The binder covered a long, largely hydrophobic helix of the CRP-like protein Clp from Pseudomonadota, along with the strands and loops beside it.

Target sequence: MMRSREVITIAEVELHPVLSQLPPELKQRAAERARVVKLRRAEPLFQQGDPARWIYFCRSGQVKLFRLSGDGNEKIVNIINAGRSFAEATMFMPRRCYPVHCSSLTASELIAYDAEDLVQALKSSPELCFYMLGMLSRRLHEKIGQIEALSLQSAQTRIANYLLSESRKAGNTGEFELPIGKKYVANFLSVKPETFSRALTALEQAGILSTDARKFVLTNVPALERIARGAPWD

Starting design, a 78-residue minibinder: DEDSDVSKLAVSLLRELMDLADKDGDEEIDEEEVKKVIKILRKSTGFEILELAFRFFFKIIAKNPKFHDVDLEIITEI

Computed backbone of the complex, before any changes:
């Protein structure tokens, strides 16, 4: 009598980042209505477009969340390890459908919580709504910070290519003057002025160049050439 | 009061996201639609605010190439 009716405890509900915030009686209800899902290696859990009735916690194993390209290749969106939850925000999708496919990477055991229990709790608790909106805020700031870092790196590559080209035009001595002001160079390179300024400052602080007005001195040409090729800075 | 706190946070996040989406001059987002959403957010209750905030934030993110797949990453793991 077993594995189809395994008991989920409140202690396990406490591991879920959102459900742990429920009042005790609602945690108990969530536990009683939860289900254990066991997956073999490479077994599908849900498909993109399926109704999103369940939110999940990965008790053991590992799952991938992905989309299929037009040629059938997988584009991984996320990989969920043991101890992590997923699919919480699908209840806010316009049709409340999963936006991705999910399959196991290894033999896995998941806890499936009925999303309706969370929806009803949210409808009766502005405090829980504030908590969940706070989670969204933190994730947005985290991702925006990552995007800004990549934008700065891309600006450095464009700047490096331009400066090396101007240095070669001026005789490749490592010292040269730009034909136009830095403001116009940023525009020419399609880099916002603030991003351009931060990228130049970062290059100066790294000892790769120095600059005053339109004058440039390339103090580490090999490093600048590496950046110009778009090589990762790993 | 609690609903007011949720509304204030949602409006603040929406304005911050709009500023970031608009930095490169890409006008994929209708400013009049944003004004309507803000007005609705201020009249709504906690869950309605949350639902509207998630939907509209994901709509903005999905339409802006700068935020490639951020909506899916957050939807799948908040």
């Amino acid at each position: 009598m077993m594995r189809s009716r395994e008991v989920i405890t409140i202690a396990e509900v406490e591991l879920h980042p959102v459900l742990s915030q429920l009042p005790p009686e609602l945690k108990q209800r969530a536990a009683e209505r939860a289900r254990v899902v066991k997956l073999r290696r490479a077994e599908p859990l849900f498909q993109q477009g399926d109704p999103a009735r369940w939110i999940y916690f990965c008790r053991s194993g590992q799952v991938k969340l992905f989309r299929l390209s037009g040629d059938g290749n997988e584009k991984i969106v996320n990989i969920i390890n043991a101890g992590r939850s997923f699919a919480e925000a699908t209840m806010f999708m316009p049709r409340r459908c999963y936006p991705v496919h999910c399959s196991s990477l290894t033999a896995s055991e998941l806890i499936a919580y009925d999303a309706e229990d969370l929806v009803q709790a949210l409808k009766s608790s502005p405090e829980l709504c504030f908590y969940m909106l706070g989670m969204l805020s933190r994730r947005l700031h985290e991702k925006i910070g990552q995007i800004e870092a990549l934008s700065l790196q891309s600006a450095q590559t464009r700047i490096a290519n331009y400066l090396l080209s101007e240095s070669r035009k001026a005789g490749n001595t490592g010292e040269f003057e730009l034909p136009i002001g830095k403001k116009y160079v940023a525009n020419f390179l399609s880099v916002k002025p603030e991003t351009f300024s931060r990228a130049l400052t970062a290059l100066e602080q790294a000892g790769i160049l120095s600059t005053d007005a339109r004058k440039f001195v390339l103090t580490n040409v090999p490093a600048l050439e590496r950046i110009a090729r778009g090589a990762p800075w790993d | 009061d609690e609903d007011s706190d949720v509304s204030k946070l949602a409006v603040s996040l929406l304005r911050e996201l709009m500023d970031l989406a608009d930095k490169d001059g890409d006008e994929e987002i209708d400013e009049e639609e944003v004004k309507k959403v803000i007005k609705i957010l201020r009249k709504s209750t906690g869950f309605e605010i949350l639902e509207l905030a998630f939907r509209f934030f994901f709509k903005i993110i999905a339409k802006n190439p700068k935020f490639h797949d951020v909506d899916l990453e957050i939807i799948t793991e908040i």

All structures and binding outcomes here were computed, not measured. Each mutant was built on, and compared with, the best design so far, called the working design.

## Mutant 1: E16S/F58W/L72F

The modeling suggested that E16S/F58W/L72F greatly loosened binding, with no reliable placement of the binder. Its Glu16 had hydrogen-bonded to the target's His141, and its Leu72 had rested against the target's Arg67, Val77 and Pro99. Serine may have been too short or phenylalanine too bulky, though the tryptophan could also have contributed.

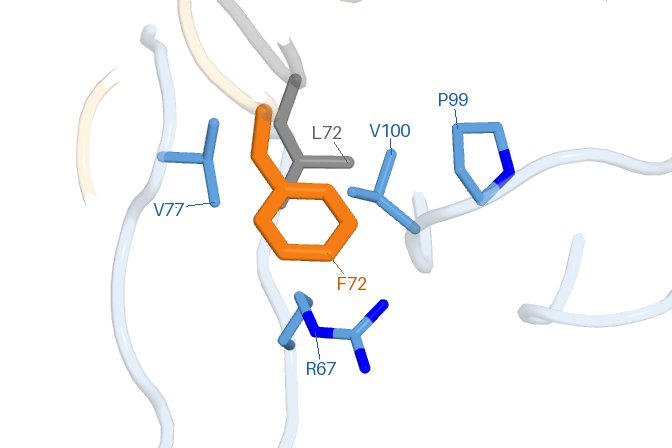
L72F beside the target's Arg67, Val77 and Pro99, with the old side chain gray, the new one orange and target residues blue. Only one of the repeated predictions is pictured each time, with dashes for its possible hydrogen bonds; a bond that most other predictions lack is treated as absent in the text.

## Mutant 2: G46P/E77H/I78S

The G46P/E77H/I78S mutant was predicted to bind about as well as the working design and was not adopted. The binder's Glu77 lost its salt bridge to the target's Arg84, and Ser78 gave up isoleucine's hydrophobic packing. New contacts, including Pro46 against the target's Pro126 and Cys129, may have compensated.

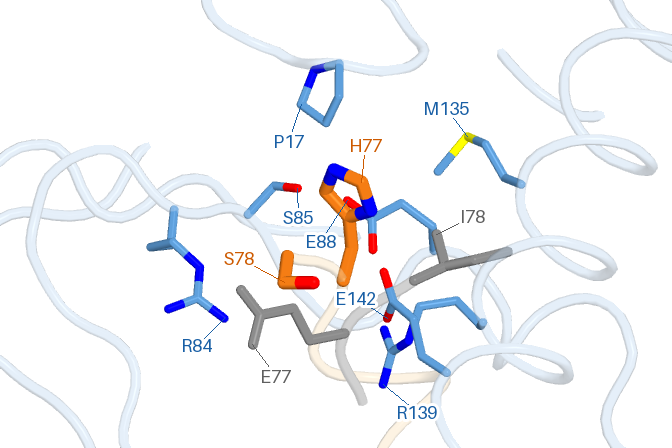
E77H/I78S near the target's Arg84, Glu88 and Met135.

## Mutant 3: K66E/D69E/L72E

K66E/D69E/L72E likely made a much looser binder, and no dependable complex emerged. Glu69 kept the charge that had paired with the target's Lys75, but Glu66 and Glu72 put acids where the binder had touched the target's hydrophobic Ile147 and Val77. Shielding those charges from water may have been costly.

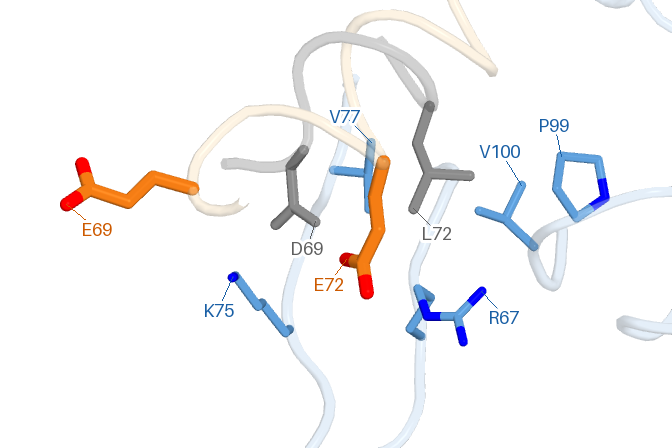
L72E and D69E near the target's Arg67, Lys75 and Val77.

## Mutant 4: L13I/L50D/I75M

In the model, L13I/L50D/I75M severely weakened the interface, leaving the binder's position uncertain. Its Leu50 had sat among the target's Phe92, Leu122, Cys129, Met132 and Leu133. A charged aspartate in that oily pocket was a likelier culprit than either hydrophobic swap.

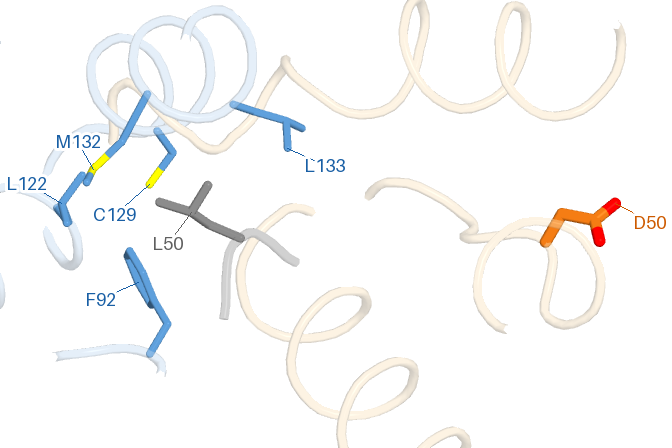
L50D, overlaid on the earlier design's pose, among the target's Phe92, Leu122 and Met132.

## Mutant 5: L9A/K23F/D24E

After L9A/K23F/D24E, the binder was expected to lose affinity. Its Ala9 still touched the target's Phe130 and Leu133, but offered less surface than leucine. Phe23 could not replace lysine's salt bridge to the target's Glu148, and neither it nor Glu24 found a steady partner.

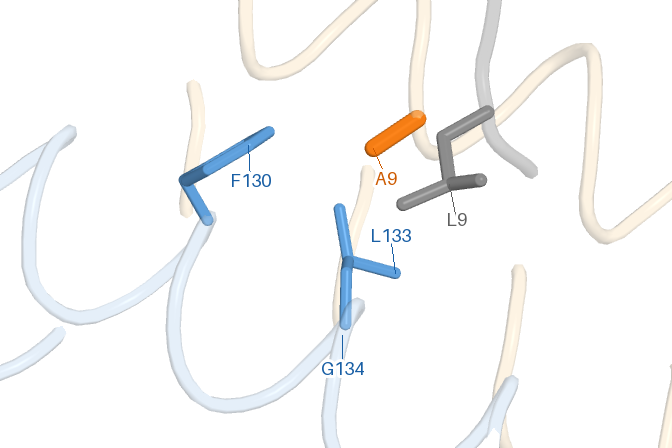
L9A beside the target's Phe130 and Leu133.

## Mutant 6: A10Y/L13N/I74F

The modeling suggested that A10Y/L13N/I74F loosened binding sharply, and it found no convincing arrangement. The binder's Ala10, Leu13 and Ile74 had all faced the target's long helix, between Leu133 and Leu140. Two added rings may have crowded that face, while asparagine was a poor chemical match for the target's Leu133.

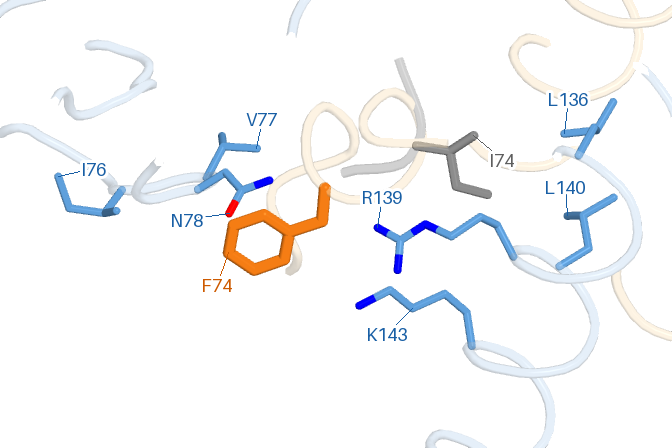
I74F, overlaid on the earlier design's pose, near the target's Leu136, Arg139 and Leu140.

## Mutant 7: H68N/I75V/I78S

According to the prediction, H68N/I75V/I78S bound worse than the working design. The binder's Val75 kept isoleucine's partners, and Asn68 only grazed the target. Ser78 traded packing on the target's Met135 and Leu136 for hydrogen bonds to its Ser85 and Glu88, possibly a poor exchange. Nearby, the binder's Ile74 and Glu77 lost contacts with the target's Arg139.

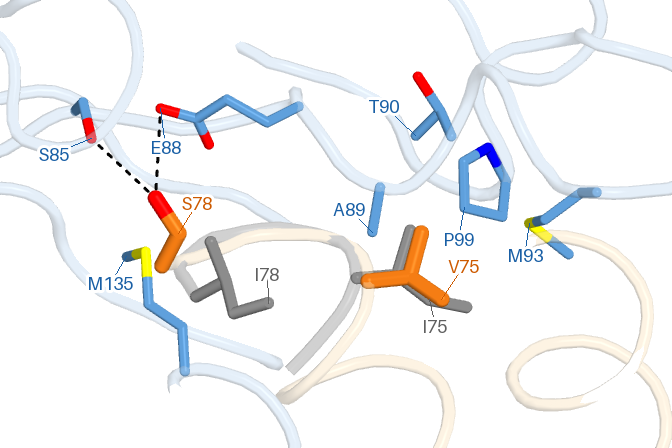
I75V/I78S near the target's Glu88, Met93 and Met135.

## Mutant 8: E2W/A10L/L72Y

E2W/A10L/L72Y likely made a far looser binder, which could not be placed with confidence. All three changes added bulk, near the target's Pro126, Leu133 and Val77 respectively. A ring at binder position 72 had again accompanied a steep predicted drop, hinting at limited room.

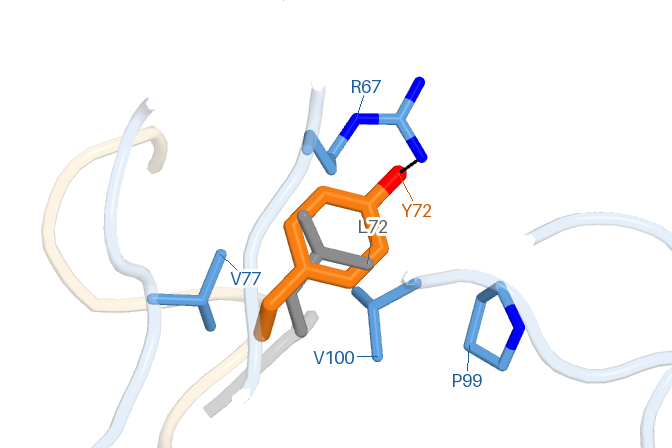
L72Y beside the target's Arg67, Val77 and Pro99.

## Mutant 9: H68I/E77I/I78L

The model indicated that H68I/E77I/I78L badly weakened the interface, with no trustworthy pose. Isoleucine could not reproduce the bonds from the binder's Glu77 side chain to the target's Asn78 and Arg84. Yet mutant 2 had tolerated losing that glutamate, so its absence alone was an incomplete explanation.

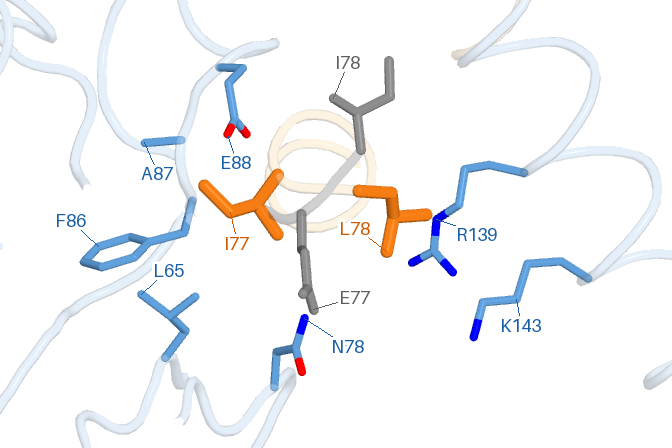
E77I/I78L, overlaid on the earlier design's pose, near the target's Asn78, Glu88 and Arg139.

## Mutant 10: K66R/F67Q/E77N

With K66R/F67Q/E77N came a predicted loss in affinity. The binder's Asn77 still touched the target's Ile80, but lost the hydrogen bonds and salt bridge. Gln67 took over the target's Ile147 from position 66, leaving its Ile144 without the phenylalanine. The binder's Asp69 also let go of the target's Lys75, so several losses may have added up.

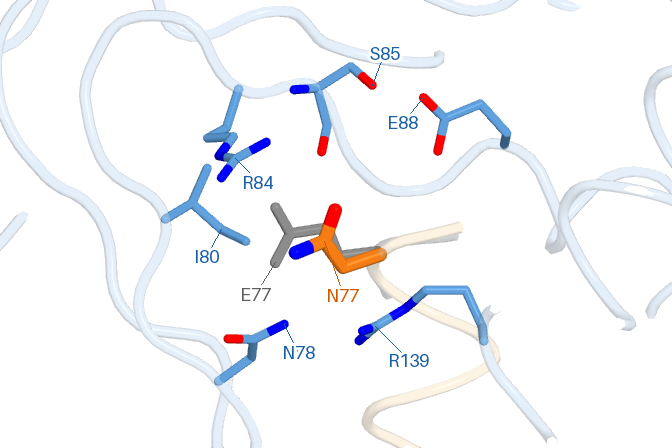
E77N near the target's Asn78, Ile80 and Arg84.

## Mutant 11: E2L/L72W/T76W

The calculations suggested that E2L/L72W/T76W greatly loosened binding, and the pose became unreliable. The binder's Thr76 had nestled against the target's Leu65 and Val100, one helical turn from its own Leu72. Two tryptophans were probably more than this patch could hold.

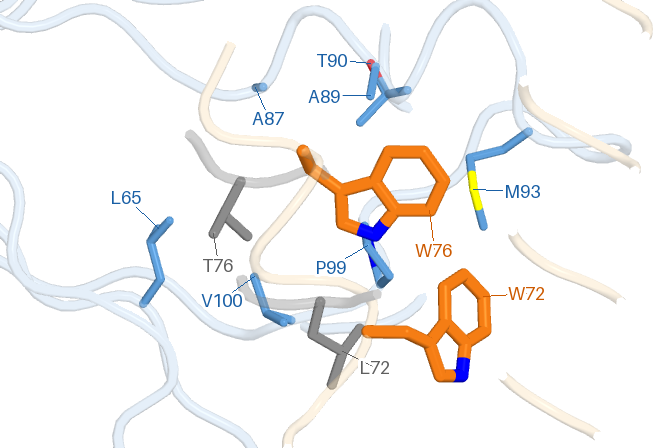
T76W and L72W near the target's Leu65, Pro99 and Val100.

## Mutant 12: L13I/F57L/I78S

The prediction had L13I/F57L/I78S binding worse than the working design. The binder's Ile13 kept leucine's partners, but the smaller Leu57 no longer reached the target's Leu136. Ser78 also left that leucine in favor of polar neighbors, so thinner cover over it may explain the decline.

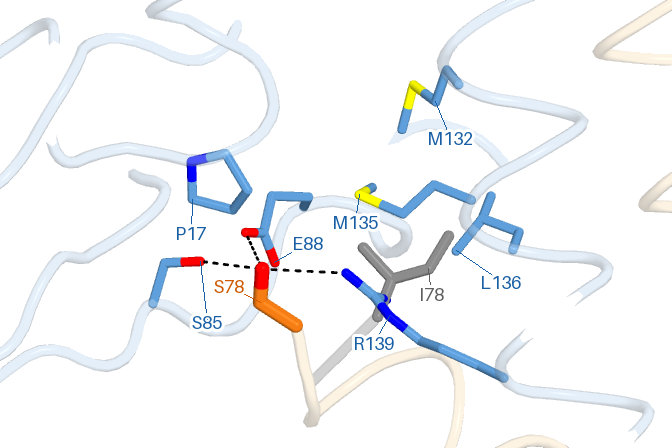
I78S near the target's Ser85, Glu88 and Leu136.

## Mutant 13: L13T/F54Y/T76L

L13T/F54Y/T76L likely made a looser binder. Its Tyr54 kept phenylalanine's contacts, and Leu76 reached the target's Pro99, which the binder's Ile75 released. Thr13 hydrogen-bonded to the backbone of the target's Ser137 but abandoned its Leu133, a hydrophobic loss that may have outweighed the gains.

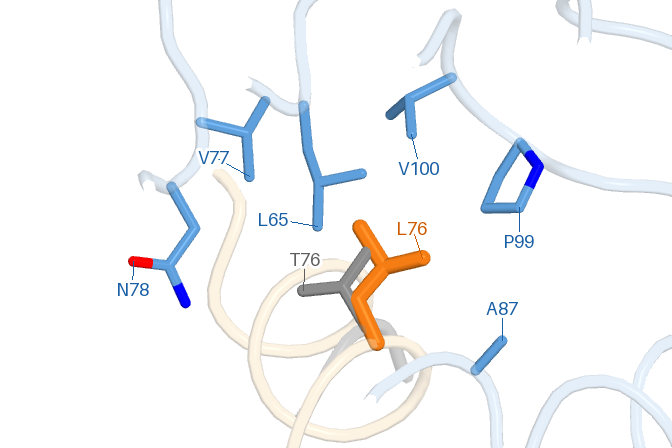
T76L beside the target's Leu65, Pro99 and Val100.

## Mutant 14: E2D/D5R/L50W

In the model, E2D/D5R/L50W weakened the interface drastically, leaving no credible complex. Tryptophan at binder position 50 was hydrophobic enough for the pocket by the target's Leu122 and Met132, but probably too large. The charge reversal at position 5, beside the target's Phe130, could also have mattered.

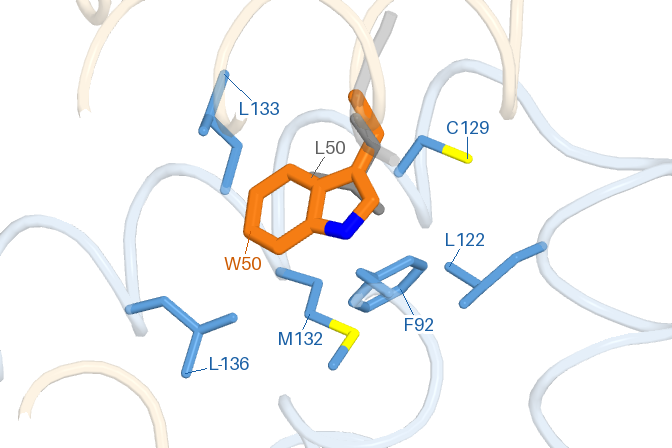
L50W among the target's Phe92, Leu122 and Met132.

## Mutant 15: L13I/E51K/D71P

After L13I/E51K/D71P, the binder was expected to gain affinity, and this became the working design. Its Ile13 still packed against the target's Leu133 and Ser137. Lys51 stayed on the target's Phe92 but lost glutamate's salt bridge to its Arg96, and Pro71 made no lasting contact.

These contacts did not explain the gain. Proline may have steadied the beginning of the binder's last helix, where Leu72 and Ile75 newly met the target's Val100 and Ala89, respectively.

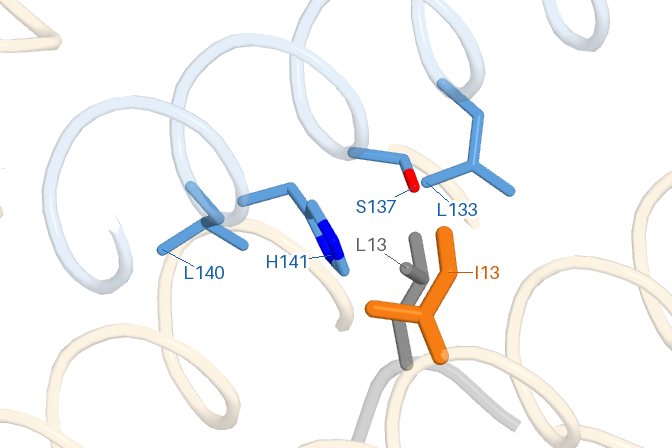
L13I beside the target's Leu133 and Ser137.

## Mutant 16: V6I/D26K/T76F

The modeled complex suggested that V6I/D26K/T76F bound far more loosely than the new working design. The binder's Ile6 kept valine's partners, and Lys26 stayed clear of the target. Phe76 added contacts with the target's Ala87, Thr90 and Pro99, but the binder's Leu72 and Ile75 each lost packing. The ring may have displaced its neighbors.

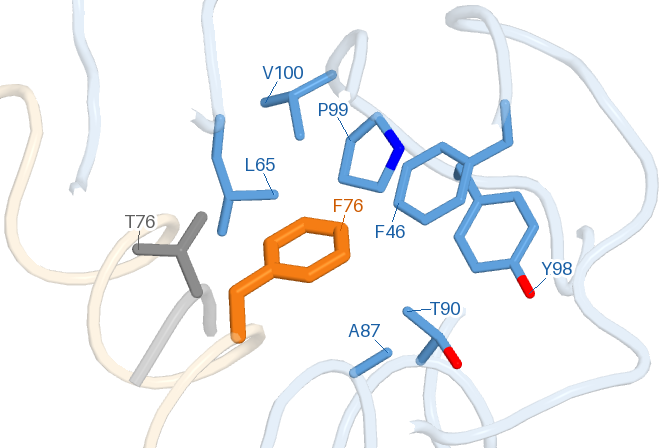
T76F among the target's Leu65, Thr90 and Pro99.

## Mutant 17: L50M/L72K/E73H

According to the prediction, L50M/L72K/E73H bound much worse, with no dependable placement. Two well-packed binder leucines gave way to a flexible methionine and a lysine that the target's Arg67 might repel. The binder's Glu73, which had formed a salt bridge with the target's Lys143, was gone too.

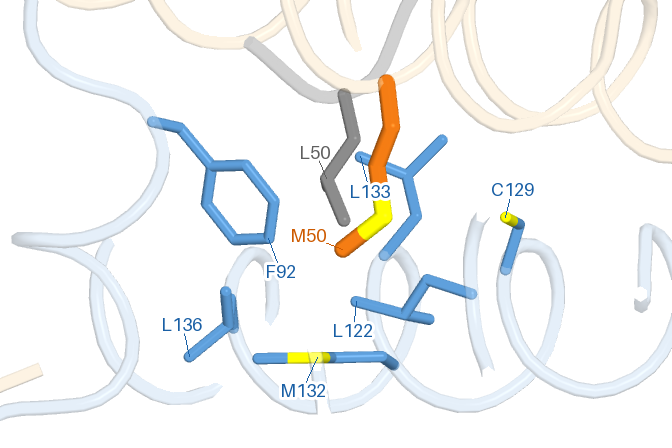
L50M among the target's Phe92, Cys129 and Leu133.

## Mutant 18: G46S/F54Y/T76L

G46S/F54Y/T76L likely made a far tighter binder, and it became the working design. Its Ser46 packed on the target's Pro126 and Cys129, a spot glycine had barely reached. Tyr54 kept the ring's packing and added a hydrogen bond to the backbone of the target's Met132. Leu76 gained the target's Pro99 and a backbone hydrogen bond with its Ala87.

F54Y and T76L had also appeared in mutant 13, which was predicted to bind worse. That mutant had threonine at position 13 and lacked Ser46, Lys51 and Pro71, so context evidently mattered, and no single change could take the credit.

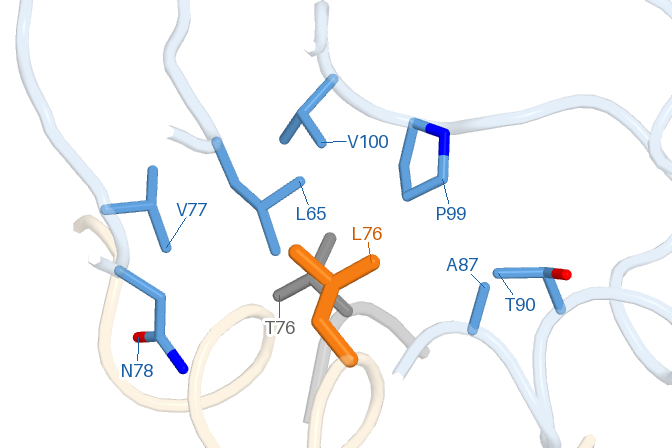
T76L near the target's Leu65, Ala87 and Pro99.

## What the target wanted

The best design overall was mutant 18, carrying L13I/G46S/E51K/F54Y/D71P/T76L and predicted to bind far better than the start.

Final sequence: DEDSDVSKLAVSILRELMDLADKDGDEEIDEEEVKKVIKILRKSTSFEILKLAYRFFFKIIAKNPKFHDVPLEIILEI

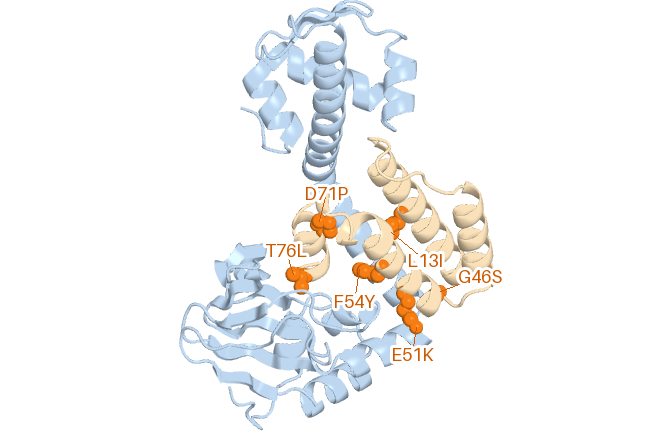
The whole final complex, with the target pale blue, the binder pale orange and side chains that differ from the start as orange spheres.

The predictions favored medium-sized hydrophobic side chains at the center of the interface. On the binder, that meant Leu9 and Ile13 against the target's Leu133, Leu50 in the pocket by its Phe92 and Met132, and Leu72 and Leu76 around its Pro99. Every mutant that replaced Leu50 or Leu72 fared far worse, though each carried other changes.

Rings suited binder positions 47, 54 and 57, the last two covering the target's Leu136, with tyrosine at 54 also able to bond to the target's backbone. The best design paired these with a small serine at 46 and proline at 71. Around the edges, it kept the binder's Glu16, Lys23, Asp69, Glu73 and Glu77 matched to the target's His141, Glu148, Lys75, Lys143 and Arg84, respectively.

The predictions argued against charges at binder positions 50 and 72, aromatic bulk at 50, 72 and 76, and polar residues at 13. Serine at 78 never came with an improvement. Above all, they favored side chains that filled their site without crowding their neighbors.